A glutamine in a loop, just beyond a helix studded with glutamates, marked one end of the site studied here. The rest of the site ran along an exposed strand toward a basic stretch near the N terminus. The target was a STAS domain-containing protein from an Acidobacteriota bacterium, and the binder was a nanobody of 122 residues. All structures were computer models, and all effects on binding were predicted from them rather than measured.

Target sequence: MSRQDKERKLRLSLETRVTEDVTVICCKGRIAYGAEAAALSGEFAELAPQIRRVVIDLTGVELIDAAGLGALISVALTAQASQCSVTLAAPGGLIRQLLELTRLTSVFELYPTLDAATVASRGQAA

Starting nanobody: QVQLQESGGGLVQAGGSLRLSCAASGSTDNILLIGWYRQAPGKEREFVATIIGDRSTNYADSVKGRFTISRDNAKNTVYLQMNSLKPEDTAVYYCAVRNRIRYESGESDRYWGQGTQVTVSS

The two are predicted to dock like this:
């Protein structure tokens, strides 16, 4: 399988919304392979210098692979360097289990709903 | 689609001030951030300042303390107040917006104005 076959657009879309003091990055599709994973870490890196509280909404996420886990670790490192808090919201059952098995729940606070994550982010970062 | 119109450029003596405006029209509901960039002759375009919402700002080190980006309550106009101008600030200044939605392919989500010339004489 050549590189050009993997350059076809992989289906991840990110929608970033800012509500007063919390930024929500809504992920839809797959956080996987190189390009999709890089899109997530790149979005966060672009915003991190000027935002303080971020919720990554995993409601629409169908799959996270090893590259996606790497992107989440990169987000955590960038957040620490930028003094930006990041919480994860609303993973599906399989995604939540993956995050627990890989111990990313020790790196990120994880909430079952976007609303809960948003409230937690506003009251007290991470 | 978003259309951007810069204004406020011109000729000013070193130490002077200018205020640039960027008016956005069209599909403005999808704007995430608005920024100012500049390009001097023979150089690459460089970041100057961005604003997310009406308060979250970021500045290049070279302009920090001298330039202020702001957005009015109507949220369709962004300003760059440039104080203590230096000859090295001479450039074409571009307004750019980035939309809320990003696909993995990237830069198709950013729109540029046509630019306004700022010339700082010594």
């Amino acid at each position: 399988m050549s590189r050009q076959d993997k350059e076809r657009k992989l289906r991840l879309s990110l929608e970033t919304r800012v509500t007063e003091d919390v930024t929500v990055i809504c992920c839809k599709g797959r956080i996987a392979y190189g390009a999709e994973a890089a899109a997530l870490s790149g979005e966060f890196a672009e915003l991190a210098p000027q935002i303080r509280r971020v919720v990554i909404d995993l409601t629409g996420v169908e799959l996270i692979d090893a590259a996606g886990l790497g992107a989440l670790i990169s987000v955590a490192l960038t957040a620490q360097a930028s003094q930006c808090s990041v919480t994860l919201a609303a993973p599906g059952g399989l995604i939540r289990q993956l995050l627990e098995l890989t111990r990313l729940t020790s790196v990120f606070e994880l909430y079952p709903t976007l609303d809960a994550a948003t409230v937690a982010s506003r009251g007290q970062a991470a | 689609q978003v259309q951007l119109q810069e204004s406020g450029g011109g000729l000013v003596q070193a130490g002077g001030s200018l205020r640039l405006s960027c008016a956005a029209s069209g599909s403005t509901d999808n704007i995430l951030l608005i920024g100012w960039y500049r390009q001097a002759p023979g150089k690459e375009r460089e970041f100057v300042a961005t604003i997310i919402g009406d308060r979250s700002t970021n500045y290049a080190d070279s302009v920090k303390g001298r330039f202020t980006i702001s957005r009015d309550n109507a949220k369709n106009t962004v300003y760059l107040q440039m104080n203590s101008l230096k000859p090295e600030d001479t450039a074409v200044y571009y307004c750019a917006v980035r939309n809320r939605i990003r696909y993995e392919s990237g830069e198709s989500d950013r729109y540029w104005g046509q630019g306004t010339q700022v010339t700082v004489s010594s």

Both chains were numbered sequentially, without an antibody numbering scheme. In the starting model, the binder's CDR3 loop lay along the target strand from L12 to T16, while its CDR2 gathered around target Q50. Each variant was made from the best design so far, termed the current lead.

## L32R and E104S

Next to the starting design, the variant with L32R and E104S was predicted to bind far worse. In the binder, L32 of CDR1 had rested against target T16, and E104 of CDR3 had hydrogen-bonded to the backbone of target L12. The variant could not be placed reliably, so its new contacts were unknown. Arginine may have been too long and polar for the leucine's place, but the two substitutions could not be separated.

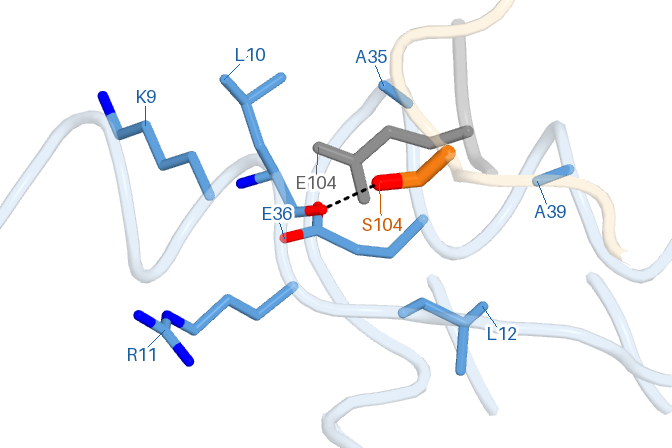
Binder E104S near target L12 and E36, with the old side chain in gray, the new one in orange and target residues in blue. In every panel, a dashed line is a polar contact in that particular model; only those that persist from model to model count as bonds in the text.

## L32T and R102Y

Per the model, binding after L32T and R102Y moved sharply downward, and no dependable arrangement of the complex emerged. Binder R102 had paired its backbone with target L14 and formed salt bridges with target E43 and E46. Tyrosine could not supply that positive charge, while threonine offered less nonpolar surface than leucine toward target T16.

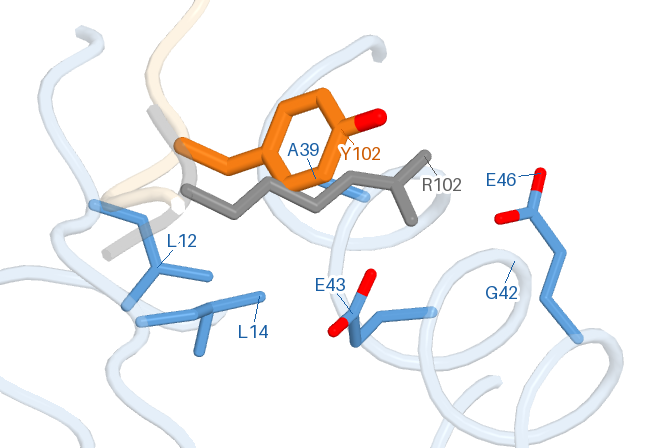
Binder R102Y beside target L14, E43 and E46.

## R102L, S105G and R110L

When it came to R102L, S105G and R110L, predicted binding got much worse, and the binder's position was uncertain. Both binder arginines had formed salt bridges with target E46, whereas the serine had made no steady contact. Stripping positive charge from opposite an acidic helix was a plausible cause, although glycine may also have loosened CDR3.

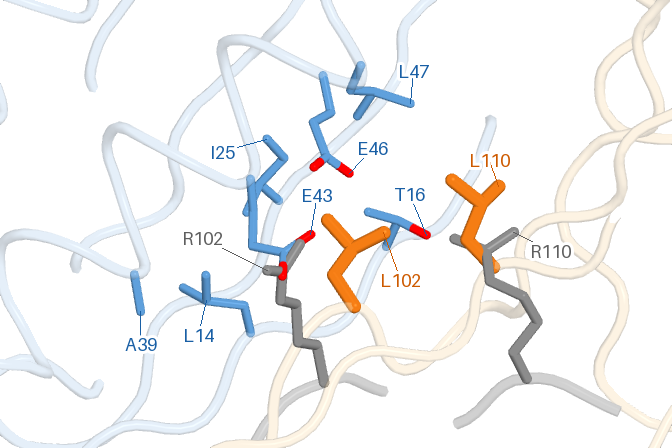
Binder R102L and R110L with target L14, E43 and E46.

## N58P and R102L

With N58P and R102L, the binder was expected to bind less tightly. Binder N58 had lain against target Q50, and proline could have distorted that part of CDR2. Leucine at binder position 102 again removed the charge facing target E43 and E46. Without a trustworthy model of the complex, neither explanation could be preferred.

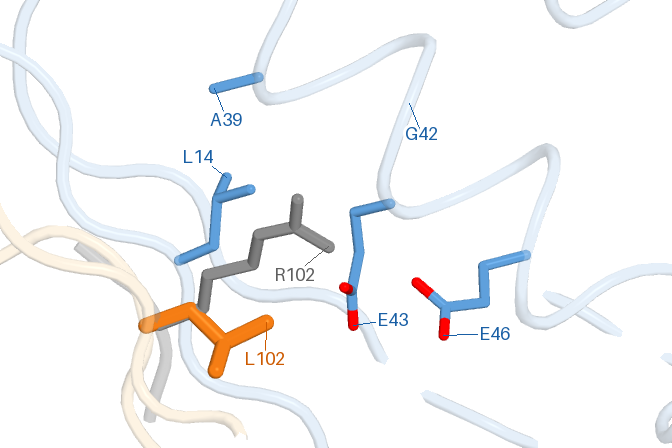
Binder R102L among target L14, A39, E43 and E46.

## L33Y, S56N and R100S

Benchmarked against the current lead, the variant with L33Y, S56N and R100S ranked lower for predicted binding. Binder Y33 gained a hydrogen bond to target E46 and leaned on target L47, residues the leucine had only grazed. However, binder N56 lost the serine's hydrogen bonds to target Q50. Binder S100 kept the backbone bond to target T16 but gave up the salt bridge with target E15, and binder E104 lost contact with target L12 and E36. These losses apparently outweighed the tyrosine's gains.

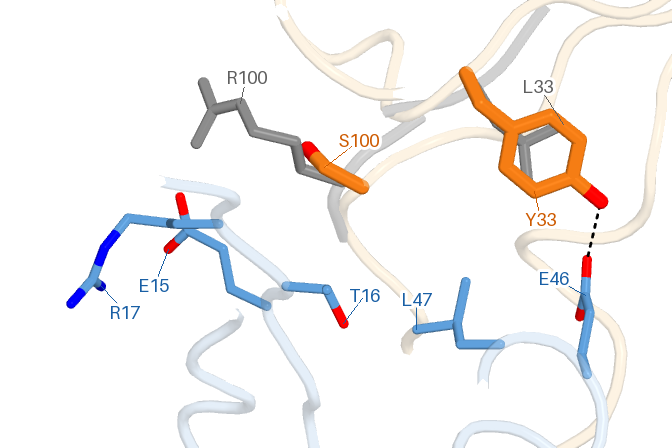
Binder R100S and L33Y with target E15, T16, E46 and L47.

## L32N and R100P

Predicted binding by the variant with L32N and R100P trailed far behind that of the current lead, and its placement was unresolved. Binder R100 had made a backbone hydrogen bond with target T16. Proline lacks an amide hydrogen and restricts the backbone, so it probably suited this pairing poorly. Asparagine also put a polar group where binder L32 had touched the same threonine.

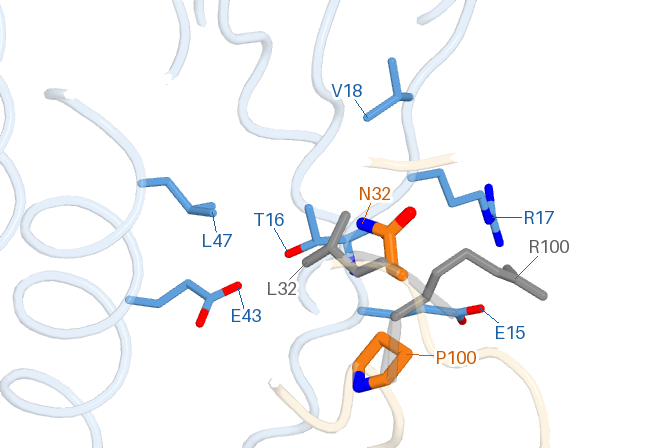
Binder R100P and L32N around target E15, T16 and R17.

## I101V and S105D

Next to the current lead, the variant with I101V and S105D was predicted to bind better. Binder V101 lay against target E15 as the isoleucine had, although binder R100 no longer leaned on target T16. Binder D105 formed a salt bridge with target K6, where the serine had made no lasting contact. An acid facing the target's basic N-terminal stretch was the likelier source of the gain, though it was not tested alone. Both substitutions were carried forward.

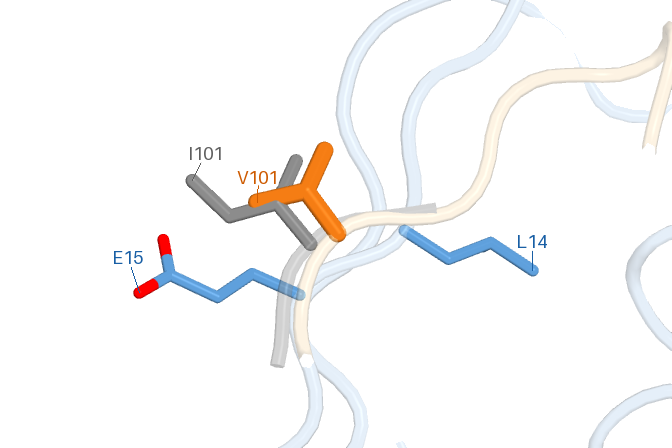
Binder I101V beside target L14 and E15.

## I34T, E104S and D109I

Per the model, binding after I34T, E104S and D109I moved upward relative to the current lead. Binder positions 34 and 109 made no steady target contact before or after. Binder E104 had sat close to the like charge of target E36. Serine removed that presumed repulsion, still hydrogen-bonded to the backbone of target L12 and added a backbone-to-backbone bond with it. Binder D105 now formed a salt bridge with target R8, while binder Y103 lost contact with target L10.

All three substitutions entered the lead. Their individual shares were unknown, but the result suggested that L32R had been the liability in the first variant, which also carried E104S.

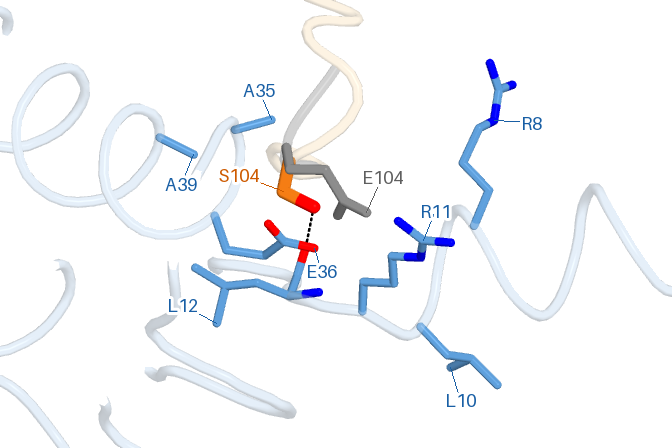
Binder E104S with target R8, L12 and E36.

## L32F and L33P

When it came to L32F and L33P, predicted binding got far worse, with no reliable docking arrangement. In the lead, binder L32 fitted against target T16 and L47, while binder L33 only brushed target L47 and Q50. The aromatic ring may have crowded this spot, or proline may have reshaped CDR1.

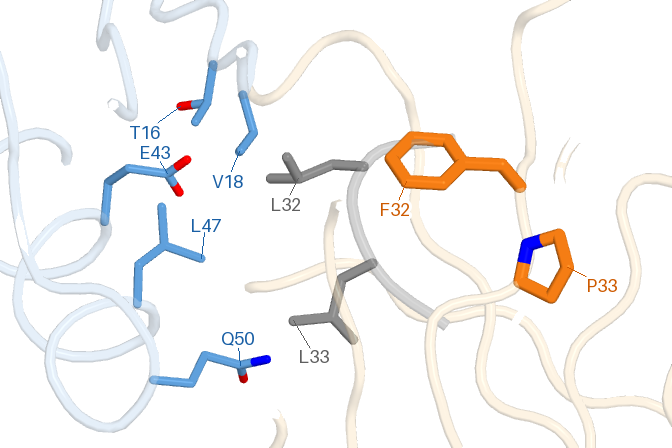
Binder L32F and L33P, laid onto the earlier design's pose, near target T16, L47 and Q50.

## V101R and D105V

With V101R and D105V, the binder was expected to bind much less tightly. Binder R101 gained a salt bridge with target E15 and a hydrogen bond to target S13. Binder V105 touched target M1, K6, R8 and A35 and bonded to the backbone of R8, but could not keep the salt bridge. The whole binder shifted, separating its L32 from target L47 and breaking its S56 bond to target Q50. The new local contacts seemingly did not repay those losses.

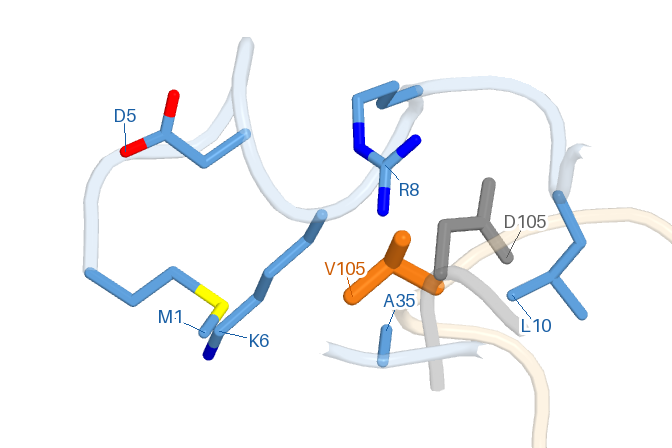
Binder D105V among target M1, K6, R8 and A35.

## R100S and D105Y

Benchmarked against the current lead, the variant with R100S and D105Y ranked lower for predicted binding. Binder S100 retained the backbone bond to target T16 but lost the arginine's contacts with target E15 and R17. Binder Y105 found no steady partner in place of target R8. Removing the like charge beside target R17 therefore appeared insufficient to offset the lost contacts.

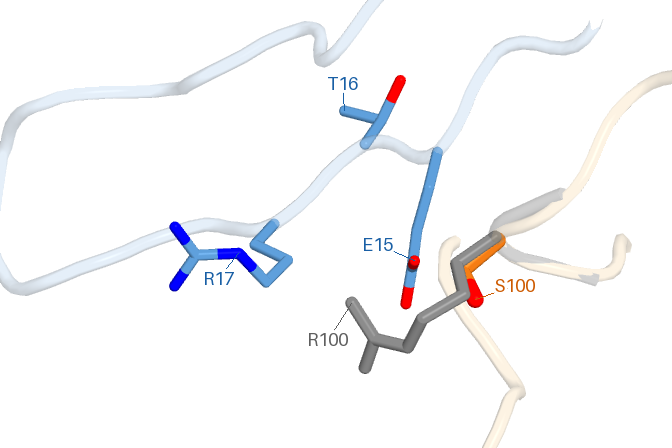
Binder R100S opposite target E15, T16 and R17.

## L32A, T50N and R102T

Predicted binding by the variant with L32A, T50N and R102T fell far short of the current lead's. Binder A32 scarcely reached target T16, and binder T102 kept the backbone bond to target L14 without the salt bridges to E43 and E46. Binder N50 preserved a hydrogen bond to target Q50, but the binder moved, so that its Y37 and F47 met this glutamine while its I52 and S56 let go. Shortening two side chains that reached the target may have allowed the slip.

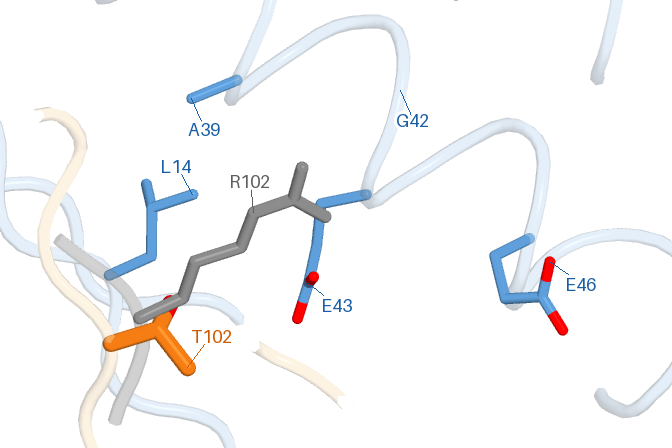
Binder R102T facing target L14, E43 and E46.

## L33Y, Y103F and R110I

Next to the current lead, the variant with L33Y, Y103F and R110I was predicted to bind far worse, and could not be positioned with confidence. Binder Y103 had lain against target K9 and S13, and phenylalanine lacked its hydroxyl. Isoleucine could not replace the salt bridge from binder R110 to target E46. Either loss may have mattered, as may the added bulk at binder position 33.

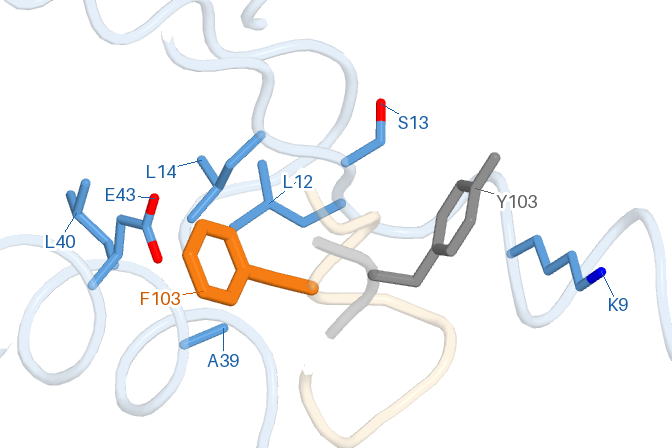
Binder Y103F, laid onto the earlier design's pose, near target K9 and S13.

## S56R, R102T and S108A

Per the model, binding after S56R, R102T and S108A dropped steeply. Binder R56 kept the backbone bond to target Q50 and reached target V18, T19 and E20, while binder position 108 remained out of steady contact. Binder T102 still paired with target L14 and hydrogen-bonded to E43, but the salt bridges were gone, and binder D105 no longer nestled against target R8. A neutral hydrogen bond seemed a poor replacement for the arginine's charge.

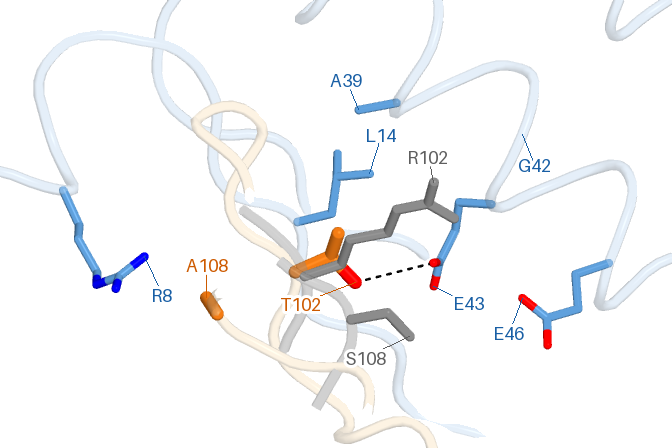
Binder R102T and S108A with target R8, L14, E43 and E46.

## S104Y and D105Y

When it came to S104Y and D105Y, predicted binding got much worse. Binder Y104 kept the backbone pairing with target L12 and engaged target R11, A35 and E36, but lacked the serine's additional bond to the L12 backbone. Binder Y105 again made no steady contact, forfeiting the salt bridge with target R8. This end of CDR3 appeared to suit small polar residues better than two aromatic rings.

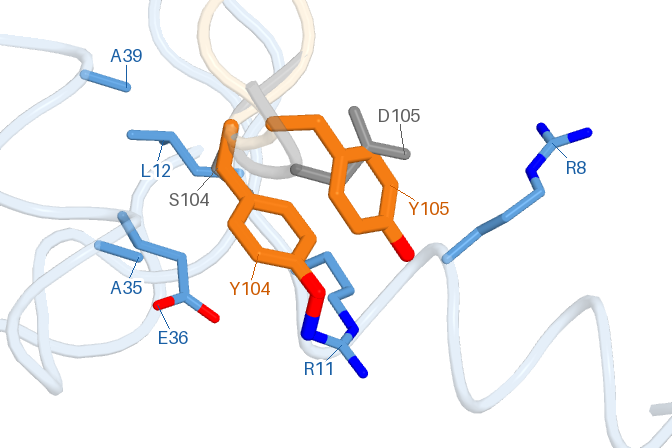
Binder S104Y and D105Y near target R8, R11, L12 and E36.

## L33I, I52G and S104Q

With L33I, I52G and S104Q, the binder was expected to bind far less tightly, and its location remained undetermined. Glycine removed the binder side chain that had lain against target V18 and Q50. Glutamine may also have been too long to reproduce the bond from binder S104 to the target L12 backbone. Binder L33 had made only marginal contact, though an effect on CDR1 shape could not be excluded.

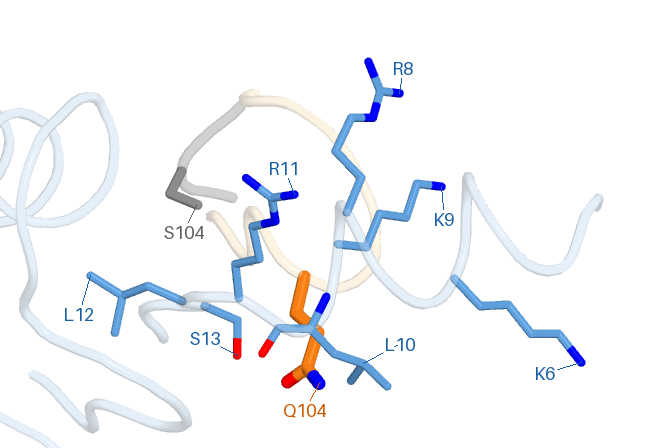
Binder S104Q, laid onto the earlier design's pose, near target R11, L12 and S13.

## R100Y and Y103F

Benchmarked against the current lead, the variant with R100Y and Y103F ranked far lower for predicted binding. Binder Y100 still lay against target E15 and R17 and paired with the T16 backbone, but lost the arginine's further bond to that backbone. Binder F103 kept target S13 and lost K9. Elsewhere, binder D105 parted from target R8, and binder L32 from target L47. These distant losses may have contributed, although the local contacts did not explain them.

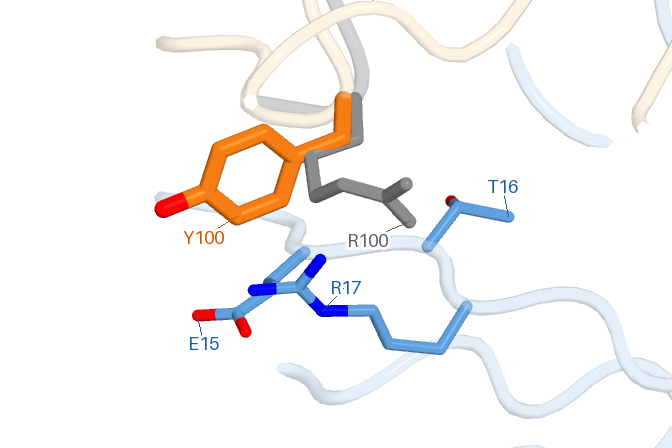
Binder R100Y alongside target E15, T16 and R17.

## The resulting design

The best design carried I34T, I101V, E104S, S105D and D109I. It was predicted to bind far better than the starting nanobody, with moderate confidence in the modelled interface.

Final sequence: QVQLQESGGGLVQAGGSLRLSCAASGSTDNILLTGWYRQAPGKEREFVATIIGDRSTNYADSVKGRFTISRDNAKNTVYLQMNSLKPEDTAVYYCAVRNRVRYSDGESIRYWGQGTQVTVSS

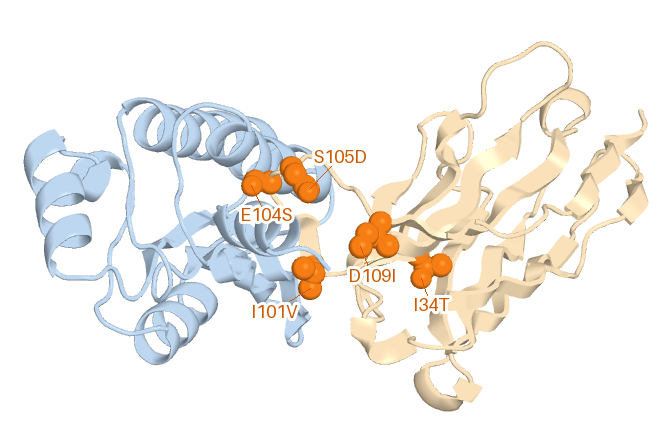
The whole final complex, with the target in pale blue, the binder in pale orange and side chains that differ from the start as orange spheres.

Because substitutions were always tested together, preferences at single positions remained inferences. The predictions favored a CDR3 whose backbone paired with the target strand, through binder positions 100, 102 and 104 opposite target T16, L14 and L12. Around this pairing they favored complementary charge, with arginines at binder positions 98, 102 and 110 facing target E43 and E46, and aspartate at binder position 105 facing target R8. A small, neutral hydrogen-bonding residue suited binder position 104 beside target E36, and the best design kept arginine at 100, valine at 101 and tyrosine at 103.

Outside CDR3, the predictions favored leucine at binder position 32 against target T16 and L47, with binder T50, I52, S56 and N58 surrounding target Q50. They argued against removing the binder's interface arginines, introducing proline at contact positions, resizing its L32 or replacing its D105 with an uncharged residue, even where new contacts formed in exchange.